Scientist: The target is the archaeal ribonuclease VapC: MIVVDASALVKYILHEEGWDRVAFYIREMRPLYSVDHVVKEVGNALWKHSLKKVVDTTTVLKLFQAFLRLIETEVIVVEPEIKYVQSALEIALQEGITLYDALYIAQAQRLGAPMITSDRKQAEVATRLGIHVHLIA

The starting minibinder is: SPDWSARQLYDALSRAVEDGADPEDIPDLADRLIAALDAGDYGEDGFTPEQVPIVKLQVRAVVILADDMLLLQERRARQ

This is the structural model for those sequences.
Amino acid sequence: MIVVDASALVKYILHEEGWDRVAFYIREMRPLYSVDHVVKEVGNALWKHSLKKVVDTTTVLKLFQAFLRLIETEVIVVEPEIKYVQSALEIALQEGITLYDALYIAQAQRLGAPMITSDRKQAEVATRLGIHVHLIA
Amino acid sequence: SPDWSARQLYDALSRAVEDGADPEDIPDLADRLIAALDAGDYGEDGFTPEQVPIVKLQVRAVVILADDMLLLQERRARQ
């Protein structure tokens, strides 16, 4: 099992540099885990992408629906954020990161799982807490 | 790799999706299509600059659905 954050998933979804390393975990590694907050973060990232490009609403919604299929079929197992939010707040206060970012670290810590992220700051905090991190450059 | 244009790759990808016969080939066709669009290798019928970002997102949706289908098939094969 491995914890994936929104930054890594967005690289896979939008075919950004490093997408193929994330695709490897989606295709070959079992299980992938995340917190249900990831859905909002991915949705917001797709919305931000649409502001920078001339794309139609229907296309963006179809892409988001494809992402939701991965959750529905448990390719990505999402857990309720309430399960981790107290531990996440402790990490956020200690490390000076957002509560939202700390949710994924709290999940990885509780599961004893490695983590995939494309966020260098996220990777540094997770590493300090003893989590094995695959940083997607 | 084959010197297929973006139009040829788009048509090949569309046929693969419609036929449902070969989801294992979807990621390769999709990646080659995105590379051809980035390189400007559009082919005779071409793509306009306005179409490129739309086609890229449509292609990503197809790839993600193919990845989902392949994983479901793998689960069903594991009694």

All structures and effects here are computed predictions, unconfirmed by experiment.

True or false: L71->V in the binder is predicted to favor binding.

Colleague: True, by a large margin, and this variant becomes the parent. On binder helix 3, leucine and valine both rest against target V75, while binder E74 loses its salt bridge to target R30. The shorter side chain may fit better, but the contacts don't explain the gain.

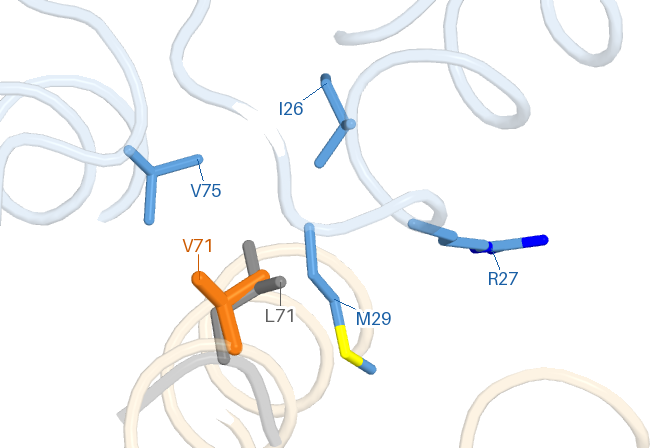
L71->V near target I26, R27, M29 and V75, with the old side chain gray, the new one orange and target residues blue. Only one of the repeated predictions is pictured each time, with dashes for its possible hydrogen bonds; a bond that most other predictions lack is treated as absent in the text.

Scientist: How does L57->S affect affinity?

Colleague: Predicted affinity falls sharply. Binder L57, on helix 3, nestles against target H49, V55, T59 and L63, and with serine no reliable bound arrangement emerges. A small polar group probably cannot cover this largely nonpolar patch.

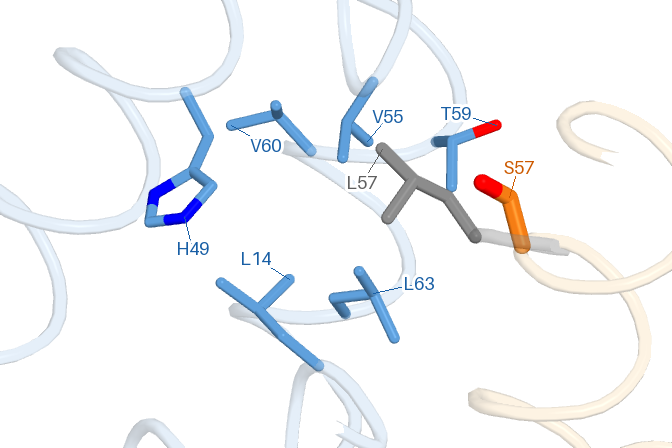
L57->S beside target H49, V55, T59 and L63.

Scientist: Does Q58->Y strengthen or weaken the complex?

Colleague: It greatly weakens the modelled complex. The glutamine, also on helix 3, only grazes target T59, and the tyrosine variant cannot be placed with confidence. There may be too little room for a rigid ring.

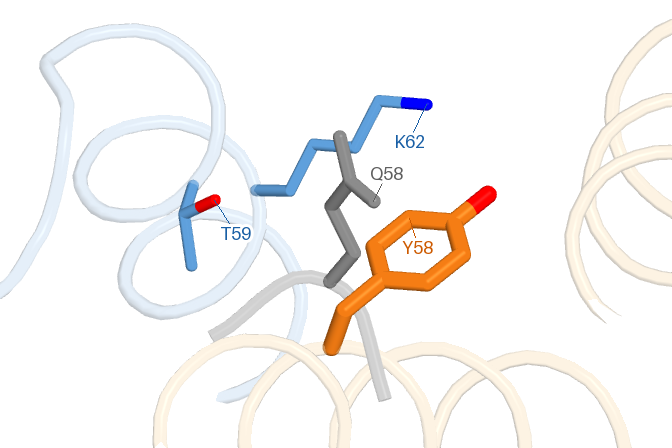
Q58->Y with target T59 and K62.

Scientist: True or false: I64->L should improve on the parent.

Colleague: False; predicted binding is much worse. From the middle of helix 3, isoleucine meets target Y12, I13, A66 and L70. Leucine trades target I13 for F67, and binder D67 picks up target I26. Both side chains are hydrophobic and equal in size, so shape seems to matter.

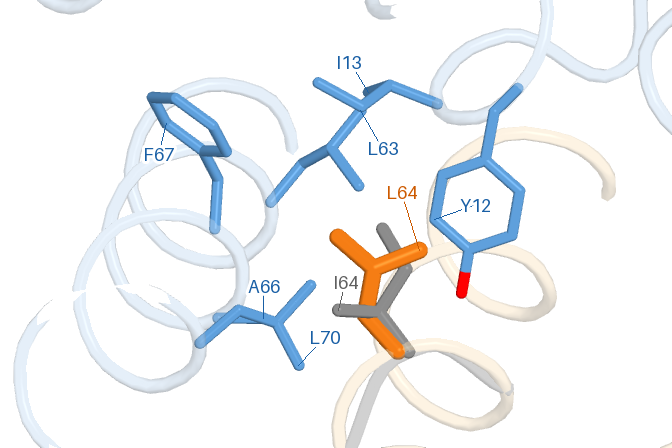
I64->L among target Y12, I13, A66, F67 and L70.

Scientist: What is the effect of L57->I on affinity?

Colleague: Computed affinity decreases. Isoleucine keeps target V55, T59 and L63 but misses H49. It appears to supply the nonpolar surface that serine lacks, though branching nearer the backbone may limit its reach.

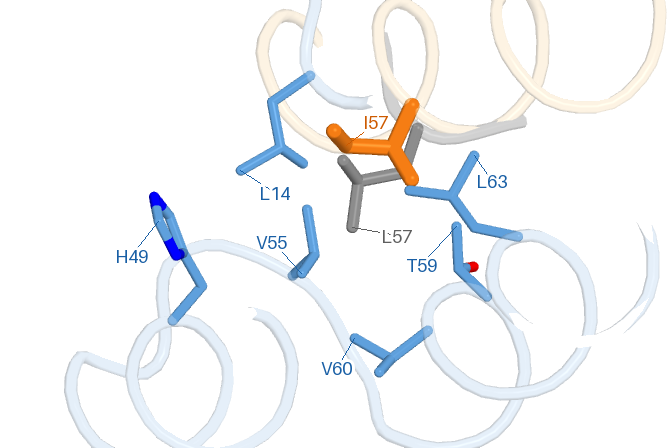
L57->I beside target H49, V55, T59 and L63.

Scientist: Is the complex stronger or weaker with D31->M?

Colleague: Much weaker, in the prediction. The aspartate on binder helix 2 lies against target W19, whereas methionine finds no lasting partner. Binder A61 gains target K62, but binder I54 and L57 lose target V55 and T59, respectively. That suggests a shift in how the binder sits.

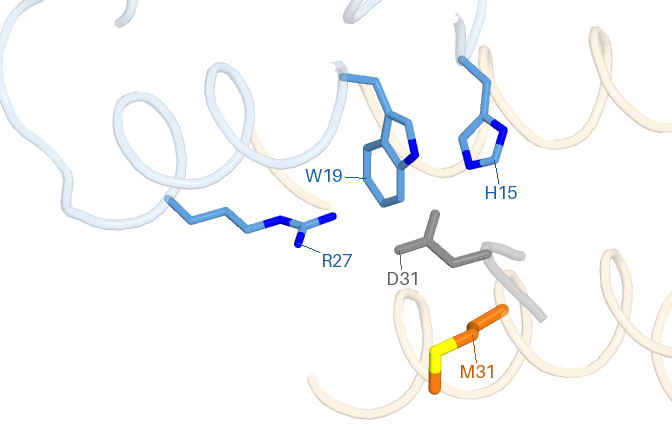
D31->M near target H15, W19 and R27.

Scientist: True or false: Q58->F would favor binding.

Colleague: False; it is expected to disfavor binding strongly. Glutamine's light touch on target T59 again gives way to an uncertain placement. Phenylalanine lacks tyrosine's hydroxyl, so their shared ring is the likelier problem.

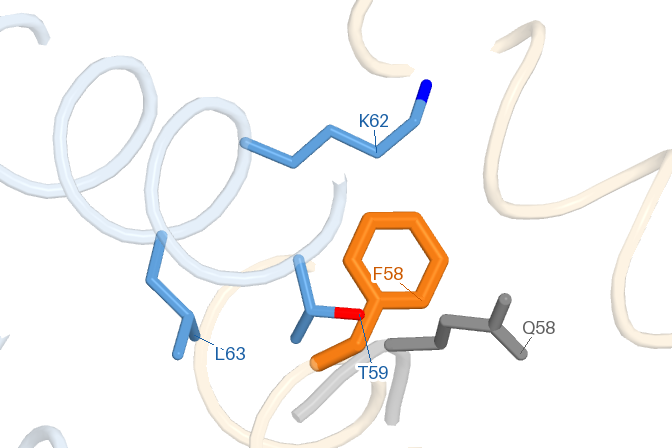
Q58->F with target T59, K62 and L63.

Scientist: Evaluate the effect of the binder substitution E74->R.

Colleague: Predicted affinity increases, giving a new parent. Late in helix 3, glutamate leans on target M29. Arginine keeps that contact and hydrogen-bonds to the backbone of target R27, while binder V71 gains target I26. Arginine can donate a hydrogen bond to a backbone carbonyl, which charged glutamate cannot, and that plausibly helps.

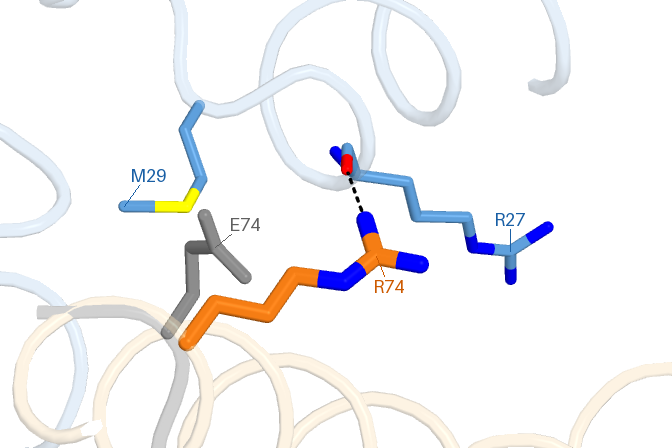
E74->R beside target R27 and M29.

Scientist: Does R75->G tighten or loosen the complex?

Colleague: It loosens the modelled complex considerably. This helix 3 arginine hydrogen-bonds to the backbone of target T73 and E74, while glycine merely brushes target R30. Binder V71, R74 and R78 all lose target M29 too. Glycine probably removes an anchor and may also let the helix fray.

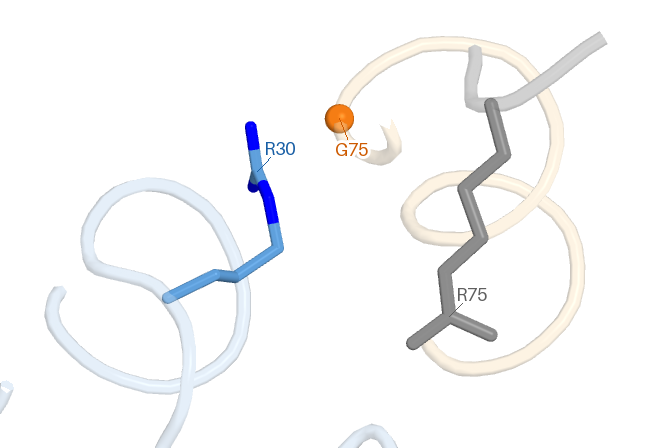
R75->G near target R30, with the old binder laid onto the new pose.

Scientist: True or false: I54->T would help binding.

Colleague: True, as computed, and it is carried forward. Early in helix 3, isoleucine contacts target V55. Threonine instead meets target T59 and hydrogen-bonds to the backbone of target D56, so its hydroxyl seems to suit this loop. Binder Q58 also gains target T59 as binder L57 lets go of it.

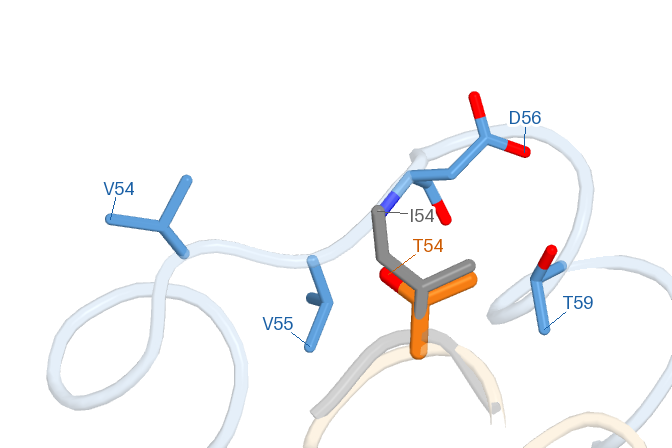
I54->T with target V54, V55, D56 and T59.

Scientist: What happens to affinity with I64->F?

Colleague: It is predicted to drop steeply. Isoleucine fits among target Y12, I13, A66 and L70, but phenylalanine yields no trustworthy pose. Together with the leucine round, this suggests a hydrophobic site that is particular about shape.

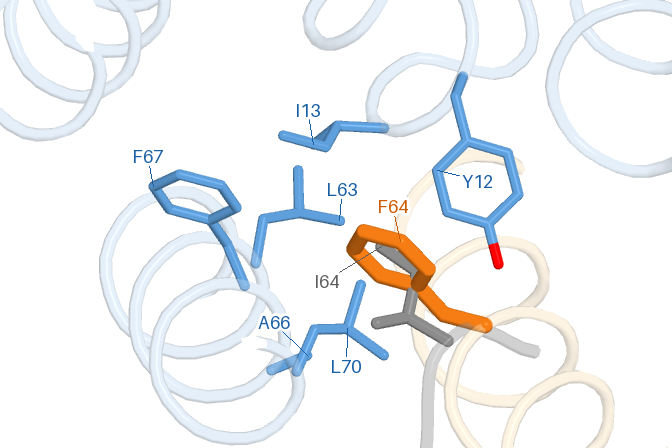
I64->F among target Y12, I13, A66 and L70.

Scientist: Does R60->Y strengthen or weaken the complex?

Colleague: It strengthens the predicted complex and joins the parent. On helix 3, arginine hydrogen-bonds to the backbone of target Y12 and I13 and touches H15. Tyrosine instead lies across target I13, L14 and H15. Binder T54 adds packing against target D56, and binder V63 against target H15.

Meanwhile, binder P27 loses target R27, and binder D31 loses both target W19 and a salt bridge to target R27. The ring's broad surface may outweigh these losses.

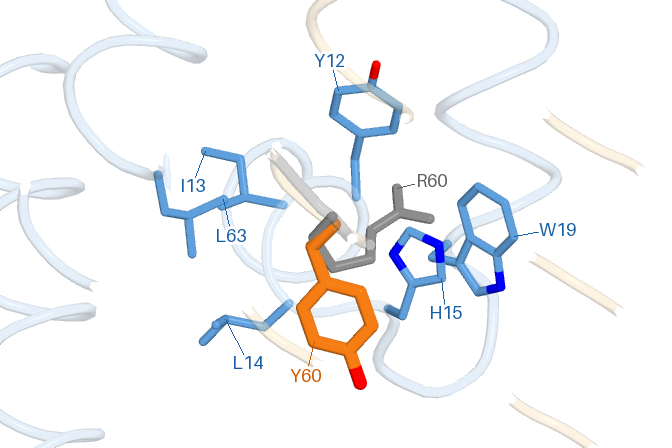
R60->Y beside target Y12, I13, L14 and H15.

Scientist: True or false: D68->W would favor binding over the parent.

Colleague: False; predicted binding is about the same, so aspartate stays. From helix 3, either residue contacts target R69, L70 and T73 and hydrogen-bonds to T73, but tryptophan gives up the salt bridge to R69. Binder V63 and R75 gain target W19 and V75, while binder Y60, L65 and L72 lose target I13, R69 and T73, respectively. The changes may cancel.

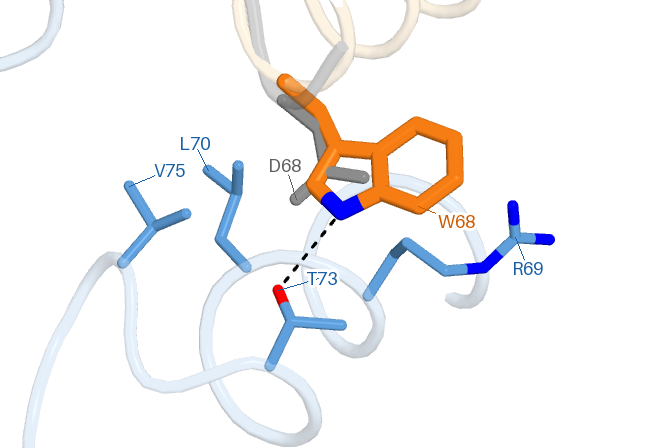
D68->W with target R69, L70, T73 and V75.

Scientist: How does affinity respond to P27->L?

Colleague: Computed affinity rises, and this becomes the parent. Both residues only skim target R27. Elsewhere, binder I34 gains target H15 and binder Y60 loses target I13. Replacing proline might let binder helix 2 settle differently, but the contacts offer no clear explanation.

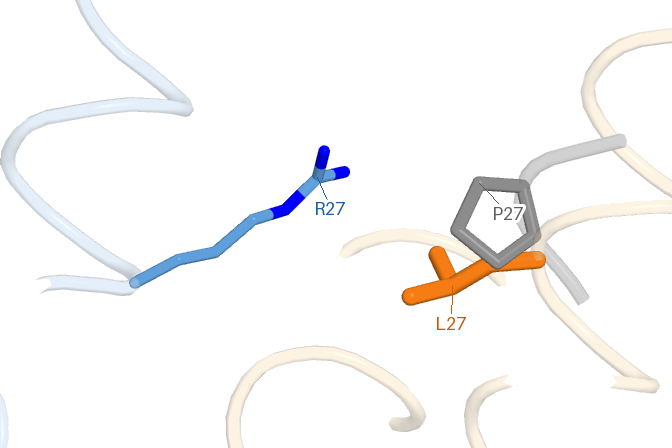
P27->L near target R27.

Scientist: Is the complex stronger or weaker with R78->M?

Colleague: Neither, in the prediction, so the parent stands. Near the end of helix 3, arginine rests on target M29, which methionine scarcely reaches. That contact apparently contributes little.

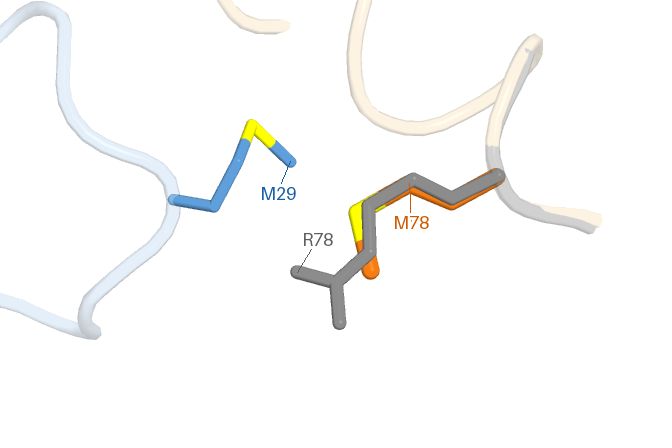
R78->M beside target M29.

Scientist: True or false: D68->E would improve binding.

Colleague: False; modelled binding is essentially unchanged, and aspartate is kept. Glutamate preserves the packing against target R69, L70 and T73, the salt bridge to R69 and the hydrogen bond to T73. The site seems to accommodate the extra length.

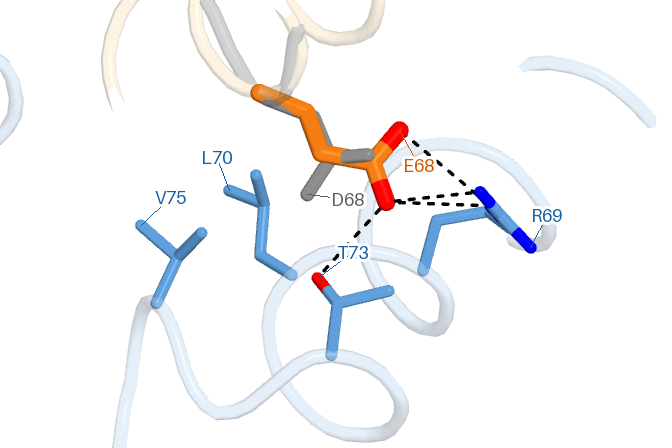
D68->E with target R69, L70, T73 and V75.

Scientist: Evaluate the effect of V63->T on affinity.

Colleague: No discernible effect is predicted, so valine remains. On helix 3, it touches target H15. Threonine keeps that contact and adds target W19, while binder I34 loses target H15. Their similar shapes may matter more here than their polarity.

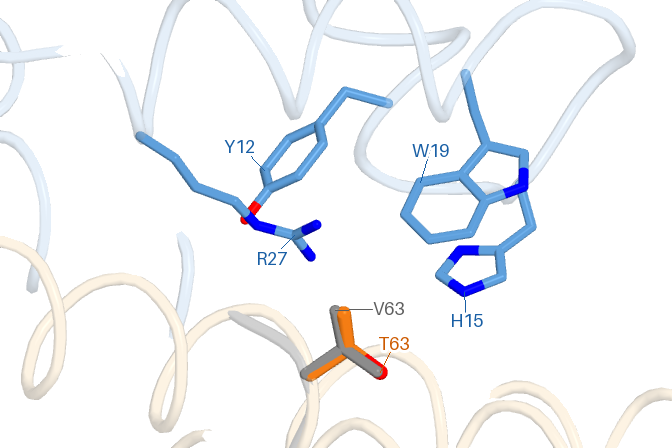
V63->T near target Y12, H15, W19 and R27.

Scientist: Which design comes out best overall?

Colleague: The one with P27->L + I54->T + R60->Y + L71->V + E74->R. It is predicted to bind far better than the start, with a confidently modelled interface.

Its sequence is: SPDWSARQLYDALSRAVEDGADPEDILDLADRLIAALDAGDYGEDGFTPEQVPTVKLQVYAVVILADDMLVLQRRRARQ

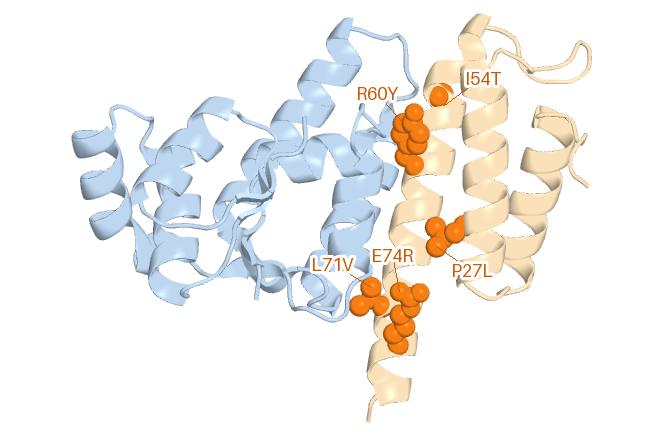
The whole final complex, with the target pale blue, the binder pale orange and side chains that differ from the start as orange spheres.

Scientist: What does this target want from a binder?

Colleague: The predictions favor an interface carried mainly by binder helix 3, with closely fitted hydrophobic side chains: leucine at 57 against target H49, V55 and L63, isoleucine at 64 among target Y12, I13, A66 and L70, and a compact valine at 71 against target V75. Tyrosine at 60 covers target L14 and H15.

Toward the ends of that helix, they favor hydrogen bonds to the target's backbone, from threonine at 54 and arginines at 74 and 75. Binder D67 and D68 pair with target R27 and R69, though 67 is never varied and the charge at 68 appears replaceable. Binder positions 63 and 78 tolerate the substitutions tried, and leucine is preferred to proline at 27.

For predicted binding, the things to avoid in the binder are serine or isoleucine at 57, aromatic rings at 58, leucine or phenylalanine at 64, methionine at 31 and glycine at 75.